# Design review: a nanobody against a DUF2019 protein

The target is a DUF2019 domain-containing protein from Bacteroidota.

Target sequence: MKKIVDIETALKMFEDASITQVESTENGNYKVGNKNYEKVINAASFLKSQNSIESLFQLLDHQHKGPRLWSACYILHLDEKKAIKVLKEISKQAGIIGSTAEITLDEWKKGNLTFL

Starting nanobody, numbered sequentially along the chain: EVQLVESGGGLVQAGDSLRLSCTASGRIDGNPLHAWFRQAPGKEREFVSVINWPSGSADYADSVRGRFSISADSAKNTVYLQMNSLKPEDTAVYYCAVILMEKRDDSSSVIWRMHWGQGTQVTVSS

Folding the sequences together gives this model.
Amino acid sequence: MKKIVDIETALKMFEDASITQVESTENGNYKVGNKNYEKVINAASFLKSQNSIESLFQLLDHQHKGPRLWSACYILHLDEKKAIKVLKEISKQAGIIGSTAEITLDEWKKGNLTFL
Amino acid sequence: EVQLVESGGGLVQAGDSLRLSCTASGRIDGNPLHAWFRQAPGKEREFVSVINWPSGSADYADSVRGRFSISADSAKNTVYLQMNSLKPEDTAVYYCAVILMEKRDDSSSVIWRMHWGQGTQVTVSS
Repeated sequence: MKKIVDIETALKMFEDASITQVESTENGNYKVGNKNYEKVINAASFLKSQNSIESLFQLLDHQHKGPRLWSACYILHLDEKKAIKVLKEISKQAGIIGSTAEITLDEWKKGNLTFL
Repeated sequence: EVQLVESGGGLVQAGDSLRLSCTASGRIDGNPLHAWFRQAPGKEREFVSVINWPSGSADYADSVRGRFSISADSAKNTVYLQMNSLKPEDTAVYYCAVILMEKRDDSSSVIWRMHWGQGTQVTVSS
């Protein structure tokens, strides 16, 4: 049982769930992947409710691509240049996560994405 | 509401080829990624291949690179996996997956969803 009760807890949940979401998706464990993506959304929503979505900037240089990928998505509306740089680097990676970053960039360029 | 049906599996000899098909039905919003995963007995499920449907860009796991080829026919909502030079180690249940970045009506976040088919058995005898 985890409740999001403050900004620090939300950031930890975002980080941990991003790692798990990416790793499970790469292994085809879709139930774990989908569940953890919901945790990423819930953590981001809490941060927005606390006017603290910008705290995700600190995850853009995380050692794991999961927090980098998902934090960059929410940063697109705050600092487009920095978020695009992160997504482009991830899109160079082989496999499904790189392809996800590629699609995210393509949809952003078309004006089709809204994050928070 | 996306439904995926795989076909084309079977029993073949090492060195043979097989072509798997995956047909999607239901509504697909946004830019889909189509992927193949496989699960051998006693092993974890593993990534095989992915195609970005709009661009045609494809990628592969190292273990199948040069032997497998993924393609799509958007008119038929069908993705194919051409498997050449099959080895006993390729024996597995192969699953088709669709990965969507769905847009939400309520202006909230884009949702990432992975949808799966039932799987089709490929058995490669030595």

All structures and outcomes here are computed predictions, not measurements.

## Val50 to Leu, Ser55 to Glu, Arg113 to Ser

The binder's Val50 rests on target Ile96 and Ser99, its Ser55 grazes target Glu102, and its Arg113 forms a salt bridge with target Glu38. Per the model, these changes probably lower affinity, so the starting design stays. Leu50 adds contact with target Gly95, but Ser113 loses the bridge and Glu55 sits near the like-charged Glu102. Either charge effect could be responsible.

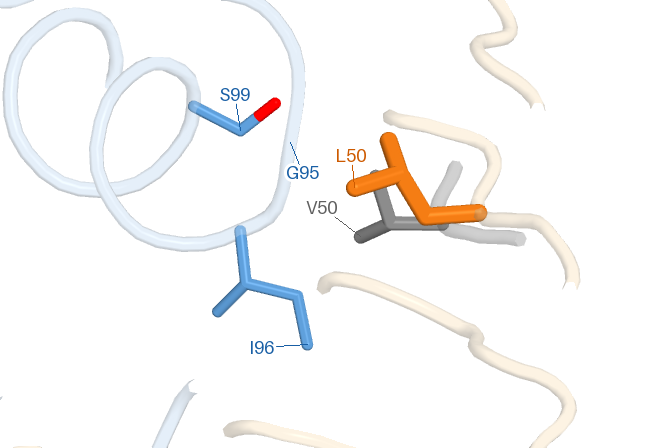
Val50 to Leu, with the old side chain gray, the new one orange, and target Gly95, Ile96 and Ser99 blue. Each close-up shows one of several predicted models, with close polar atoms joined by dashes; the text counts only contacts that most of the models share.

## Asn52 to Asp, Val110 to Ser, Trp112 to Ser

Asn52 in CDR2 touches target Ile103. In CDR3, Val110 meets target Phe115, and Trp112 lies against target Tyr37, Trp70 and Thr100. Engineered into the starting design, the changes loosen predicted binding and are dropped. The binder shifts: Ser112 makes only glancing contact, Ser110 meets target Thr104, and Asp52 approaches target Asp106. Lost aromatic packing and charge repulsion are both plausible causes.

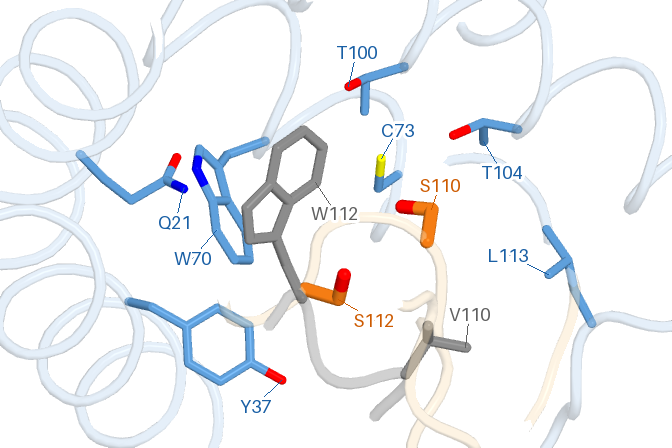
Trp112 to Ser and Val110 to Ser, with target Tyr37, Trp70, Thr100 and Thr104.

## Ser57 to Asp

Ser57 in CDR2 only brushes target Glu102. With aspartate, modelled engagement is comparable to the best design so far, which stays. Asp57 lies near Glu102 without an evident penalty, perhaps because solvent screens the like charges.

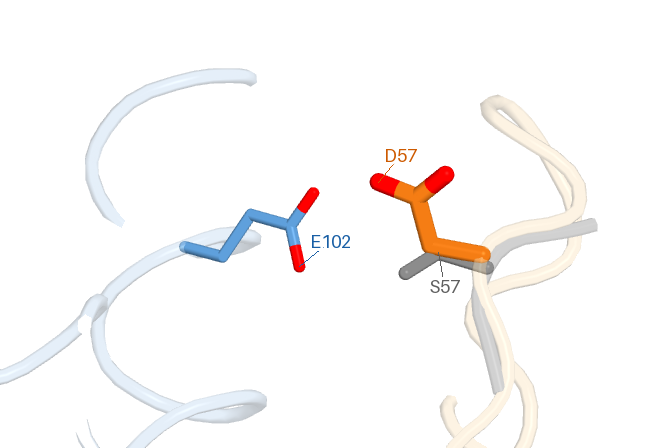
Ser57 to Asp, with target Glu102.

## Ser57 to Arg, Arg113 to Leu, Met114 to Ile

Ser57 skims target Glu102, Arg113 pairs with target Glu38, and Met114 touches target Tyr30 while its backbone bonds to target Asn34. The predicted net effect is neutral, and the mutant is set aside. Arg57 gains a salt bridge to Glu102 and hydrogen bonds to the target backbone, Leu113 meets target Tyr37, and Ile114 meets target Thr25. Gains in CDR2 may offset the bonds lost in CDR3.

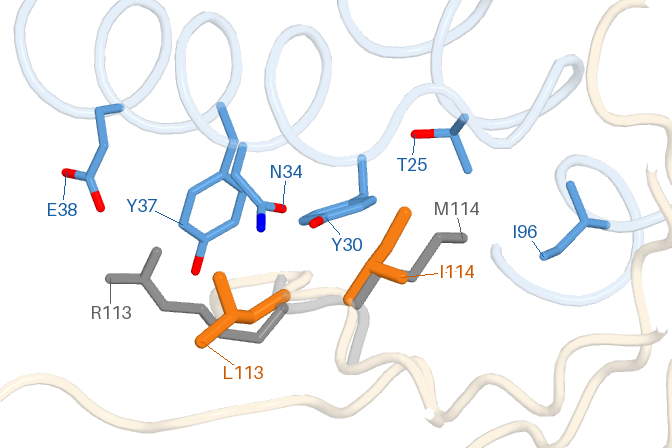
Met114 to Ile and Arg113 to Leu, with target Thr25, Tyr30, Asn34, Tyr37 and Glu38.

## Arg113 to Phe

This mutant replaces only the CDR3 arginine paired with target Glu38. It is predicted to be a weaker binder than the best design so far and is dropped. Phe113 hardly reaches target Tyr37, the pose moves, and binder Asn31 loses its hydrogen bond to target Glu107. An uncharged ring seems a poor substitute beside an acidic residue.

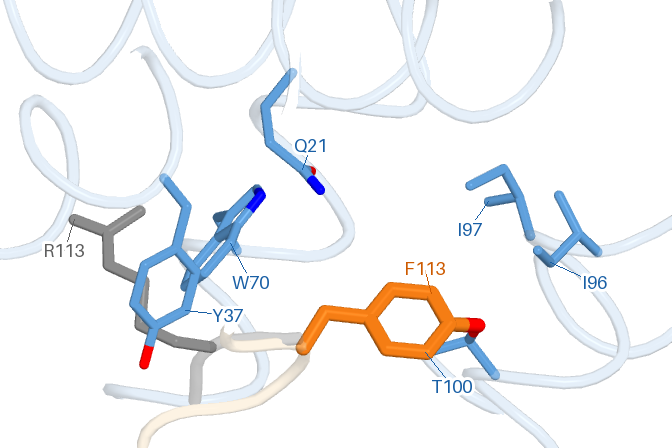
Arg113 to Phe, with the old binder laid onto the new pose and target Gln21, Tyr37 and Trp70.

## Leu33 to Phe, Ile99 to Pro, Arg113 to His

Leu33 in CDR1 lies on target Ser99, Thr100 and Ile103. In CDR3, Ile99 touches target Ile96 and Arg113 bridges to target Glu38. Per the model, this combination probably lowers affinity sharply, and it is discarded. No reliable pose emerges, so contacts cannot explain the result. Proline may distort the base of CDR3, or phenylalanine may crowd the target helix.

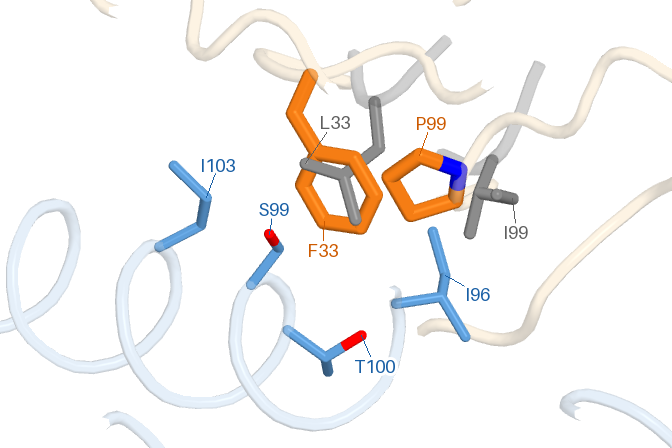
Leu33 to Phe and Ile99 to Pro, with target Ile96, Ser99, Thr100 and Ile103.

## Lys103 to Thr, Ser107 to Thr, Val110 to Phe

Of these CDR3 residues, only Val110 has a steady partner, target Phe115. Built into the best design so far, the changes preserve predicted binding and are not kept. Phe110 reaches target Cys73, Leu113 and Leu116, Thr107 grazes target Ser45 and Lys48, and Thr103 stays free. Extra hydrophobic bulk here appears to offer little.

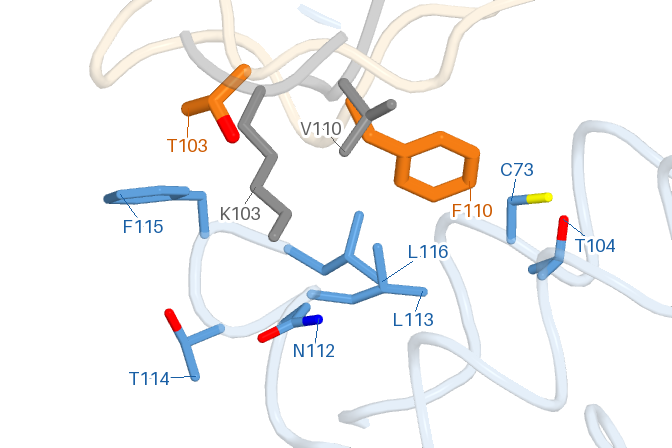
Val110 to Phe and Lys103 to Thr, with target Cys73, Leu113, Phe115 and Leu116.

## Lys103 to Arg, Val110 to Ser, Met114 to Glu

Lys103 has no steady partner, Val110 touches target Phe115, and Met114 contacts target Tyr30 and Asn34. Computed engagement is comparable, leaving the starting design in place. Arg103 and Ser110 hydrogen-bond to the backbone of target Asn112 and Thr114 respectively, and Glu114 bonds to target Thr25. These bonds may merely repay the lost packing.

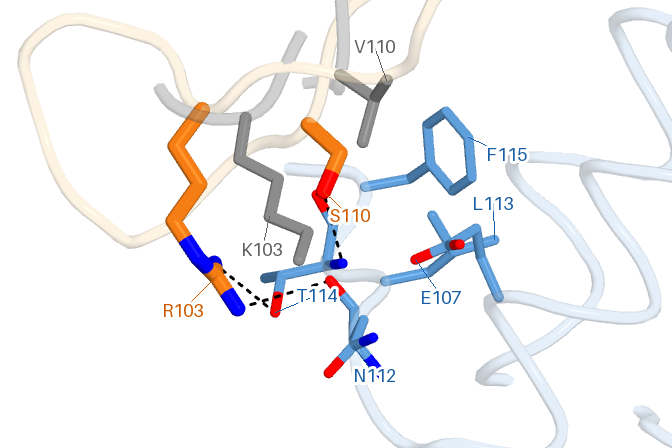
Val110 to Ser and Lys103 to Arg, with target Asn112, Thr114 and Phe115.

## Ser57 to Arg

Ser57, in marginal contact with target Glu102, now becomes arginine with nothing else altered. The prediction is favorable, and this mutant becomes the best design so far. Arg57 forms a salt bridge with Glu102 and hydrogen-bonds to the backbone of target Ser91 and Gln93. Its reach and positive charge probably suit this cluster of oxygen atoms. By implication, the accompanying Leu113 and Ile114 together masked its benefit earlier.

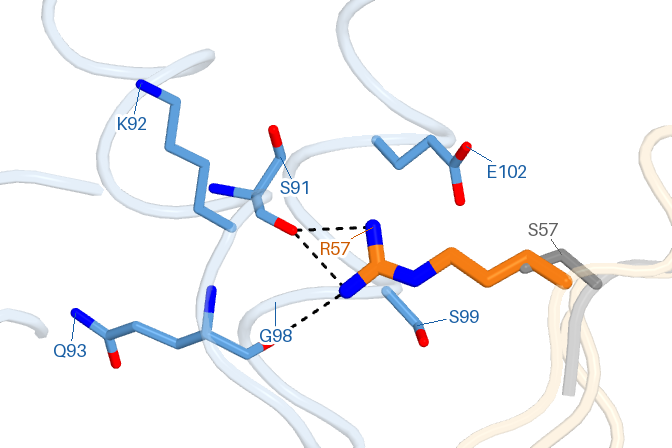
Ser57 to Arg, with target Ser91, Gln93 and Glu102.

## Arg57 to Tyr

Arg57 links target Glu102, Ser91 and Gln93. The tyrosine mutant is expected to be a weaker binder, so arginine stays. Tyr57 rests on target Ser99 without those bonds, and binder Asn52 loses a hydrogen bond to Glu102. Polar chemistry evidently matters more here than size.

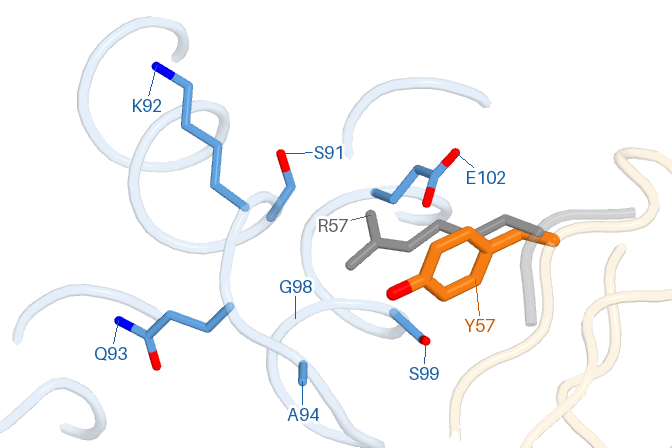
Arg57 to Tyr, with target Ser91, Gln93, Ser99 and Glu102.

## Ile99 to Tyr, Met101 to Leu, Ile111 to Arg

In the current CDR3, Ile99 touches target Ile96, Met101 meets target Glu107 and Leu113, and Ile111 lies on target Tyr37 and Ile41. Per the model, these changes probably boost affinity greatly, and all are carried forward.

Tyr99 packs against target Thr25, Ile96 and Thr100 and hydrogen-bonds to target Gln21. Arg111 keeps the Tyr37 contact and forms a salt bridge with target Glu38, while Leu101 stays on Glu107. Combining packing with a matched polar group probably helps, though no single change can take the credit.

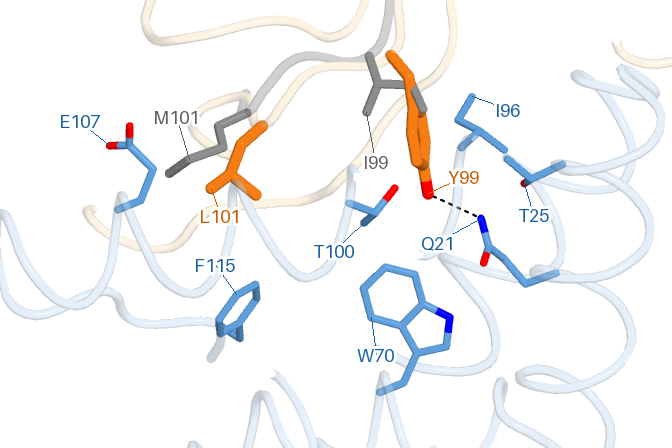
Ile99 to Tyr and Met101 to Leu, with target Gln21, Thr25, Ile96, Thr100 and Glu107.

## Asp29 to Phe, Asp105 to Ser, Val110 to Asn

Neither Asp29 in CDR1 nor Asp105 in CDR3 steadily contacts the target. Val110 touches target Phe115 and now pairs backbone to backbone with target Thr114. Introduced together, the changes preserve modelled binding and are not adopted. Phe29 and Ser105 remain unengaged. Asn110 meets target Leu113 and keeps the backbone pairing, which may explain the tolerance.

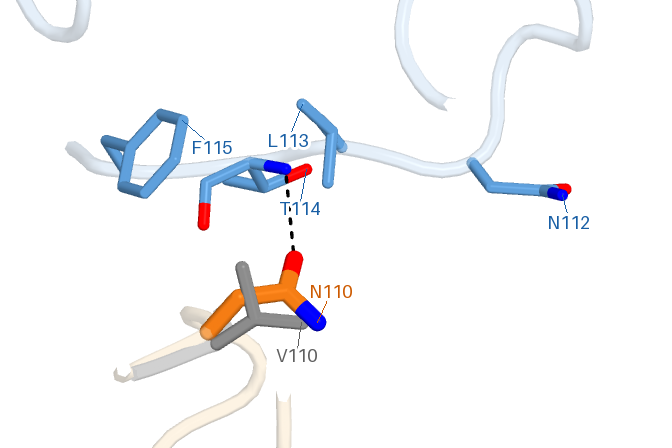
Val110 to Asn, with target Leu113, Thr114 and Phe115.

## Arg113 to Asn

With Arg111 bridging to target Glu38, Arg113 now only brushes target Asn34. Predicted engagement is reduced with asparagine, so arginine remains. Asn113 actually gains a hydrogen bond to Asn34, and the contacts do not explain the loss. Arginine's value may extend beyond its original salt bridge to longer-range attraction.

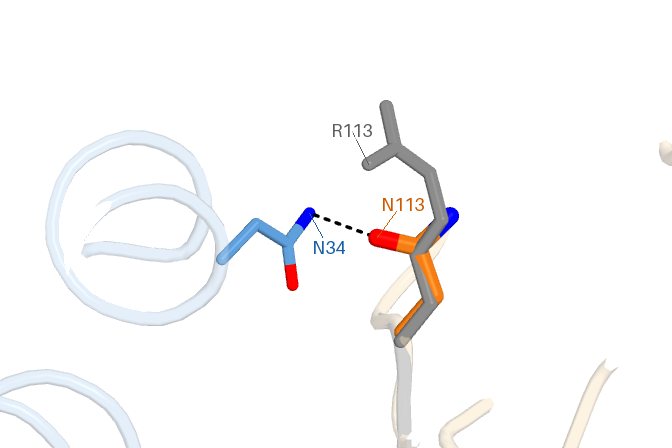
Arg113 to Asn, with target Asn34.

## Ser109 to Arg, Arg111 to Tyr, Arg113 to Tyr

Ser109 nestles against target Thr114, Phe115 and Leu116, Arg111 engages target Tyr37 and Glu38, and Arg113 skims target Asn34. The prediction is strongly unfavorable, and the mutant is dropped. Both tyrosines lie on Tyr37, but the salt bridge disappears. Arg109 scarcely reaches Thr114, and binder Val110 loses its backbone pairing. Lost charge complementarity and a disturbed fit at the target's tail probably both contribute.

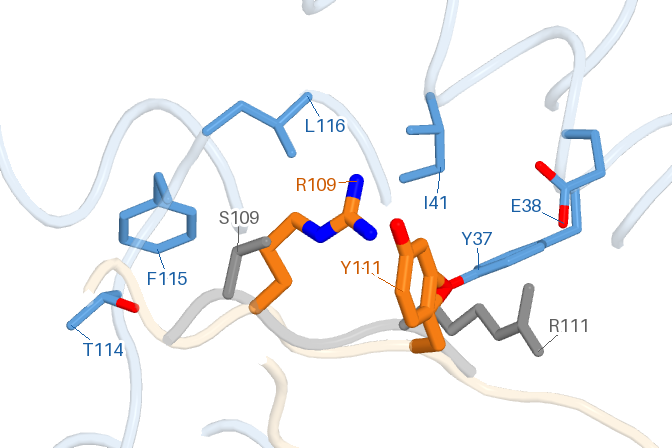
Arg111 to Tyr and Ser109 to Arg, with target Tyr37, Glu38, Thr114 and Phe115.

## Leu33 to Ile, Ser109 to Ala, Val110 to Lys

Leu33 covers target Ser99, Thr100 and Ile103, while binder Ser109 and Val110 line the target's C-terminal tail. This mutant is predicted to be a stronger binder and becomes the best design so far. Ile33 retains target Ser99 and Ile103, Ala109 fits against target Phe115 and Leu116, and Lys110 lies on target Leu113 with its backbone pairing intact. The backbone of binder Trp112 also gains a hydrogen bond to target Tyr37. The loops may seat better, but the individual contributions are unresolved.

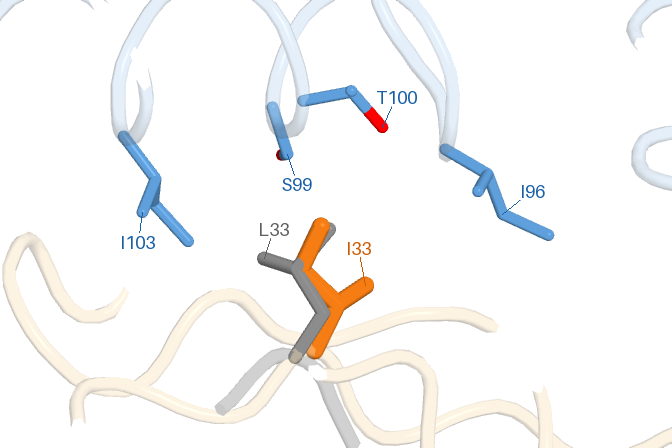
Leu33 to Ile, with target Ile96, Ser99, Thr100 and Ile103.

## Ile33 to Lys, Pro54 to Arg, Asp59 to Glu

Ile33 rests on target Ser99 and Ile103. In CDR2, Pro54 grazes target Ile103 and Asp59 touches target Ala94. Per the model, these changes probably lower affinity greatly, and they are discarded. Lys33 gains a salt bridge to target Glu102 and Glu59 bonds to the backbone of target Gly95, but Arg54 approaches target Lys110. That repulsion, or the cost of burying Lys33, may outweigh the new bonds.

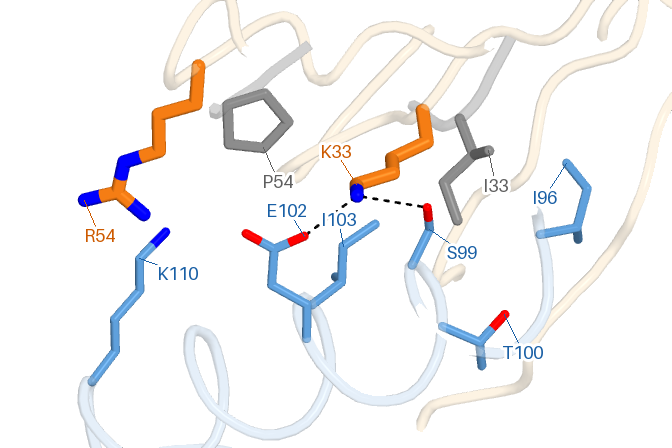
Ile33 to Lys and Pro54 to Arg, with target Ser99, Glu102, Ile103 and Lys110.

## The final design and what the target wants

The best design overall carries Leu33 to Ile, Ser57 to Arg, Ile99 to Tyr, Met101 to Leu, Ser109 to Ala, Val110 to Lys and Ile111 to Arg. It is predicted to bind far better than the start, with a confidently modelled interface.

Final sequence: EVQLVESGGGLVQAGDSLRLSCTASGRIDGNPIHAWFRQAPGKEREFVSVINWPSGRADYADSVRGRFSISADSAKNTVYLQMNSLKPEDTAVYYCAVYLLEKRDDSSAKRWRMHWGQGTQVTVSS

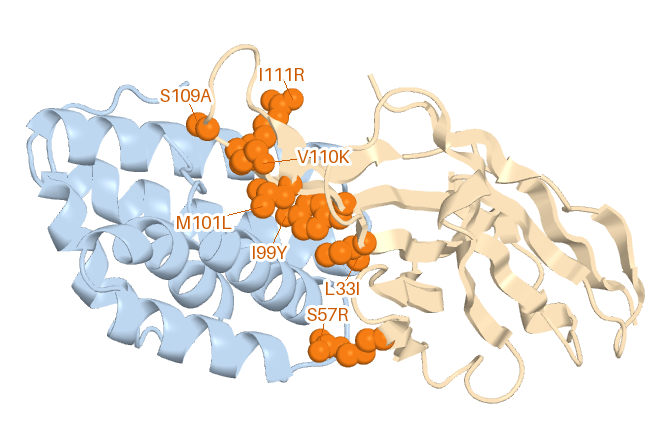
The final complex, with the target pale blue, the binder pale orange and side chains that differ from the start as orange spheres.

The predictions favor a hydrophobic center on the target's helices. Binder Trp112 covers target Tyr37, Trp70 and Thr100, Tyr99 spans target Ile96 and Gln21, and an aliphatic residue at 33 meets target Ile103. Framework Phe37 and Trp116, never varied, add packing around target Gly28.

Around this center, they favor arginine at binder 57 for target Glu102, at 111 for target Glu38, and at 113 even without a salt bridge. Single changes support the arginines at 57 and 113, while the other preferences rest on combined changes. Along the target's tail, a small residue seems to suit binder 109, and 110 accepts varied side chains while its backbone can pair with target Thr114.

The predictions argue against shrinking Trp112 or replacing those arginines. They also suggest caution with proline at binder 99, lysine at 33, acids at 52 or 55, and arginine at 54.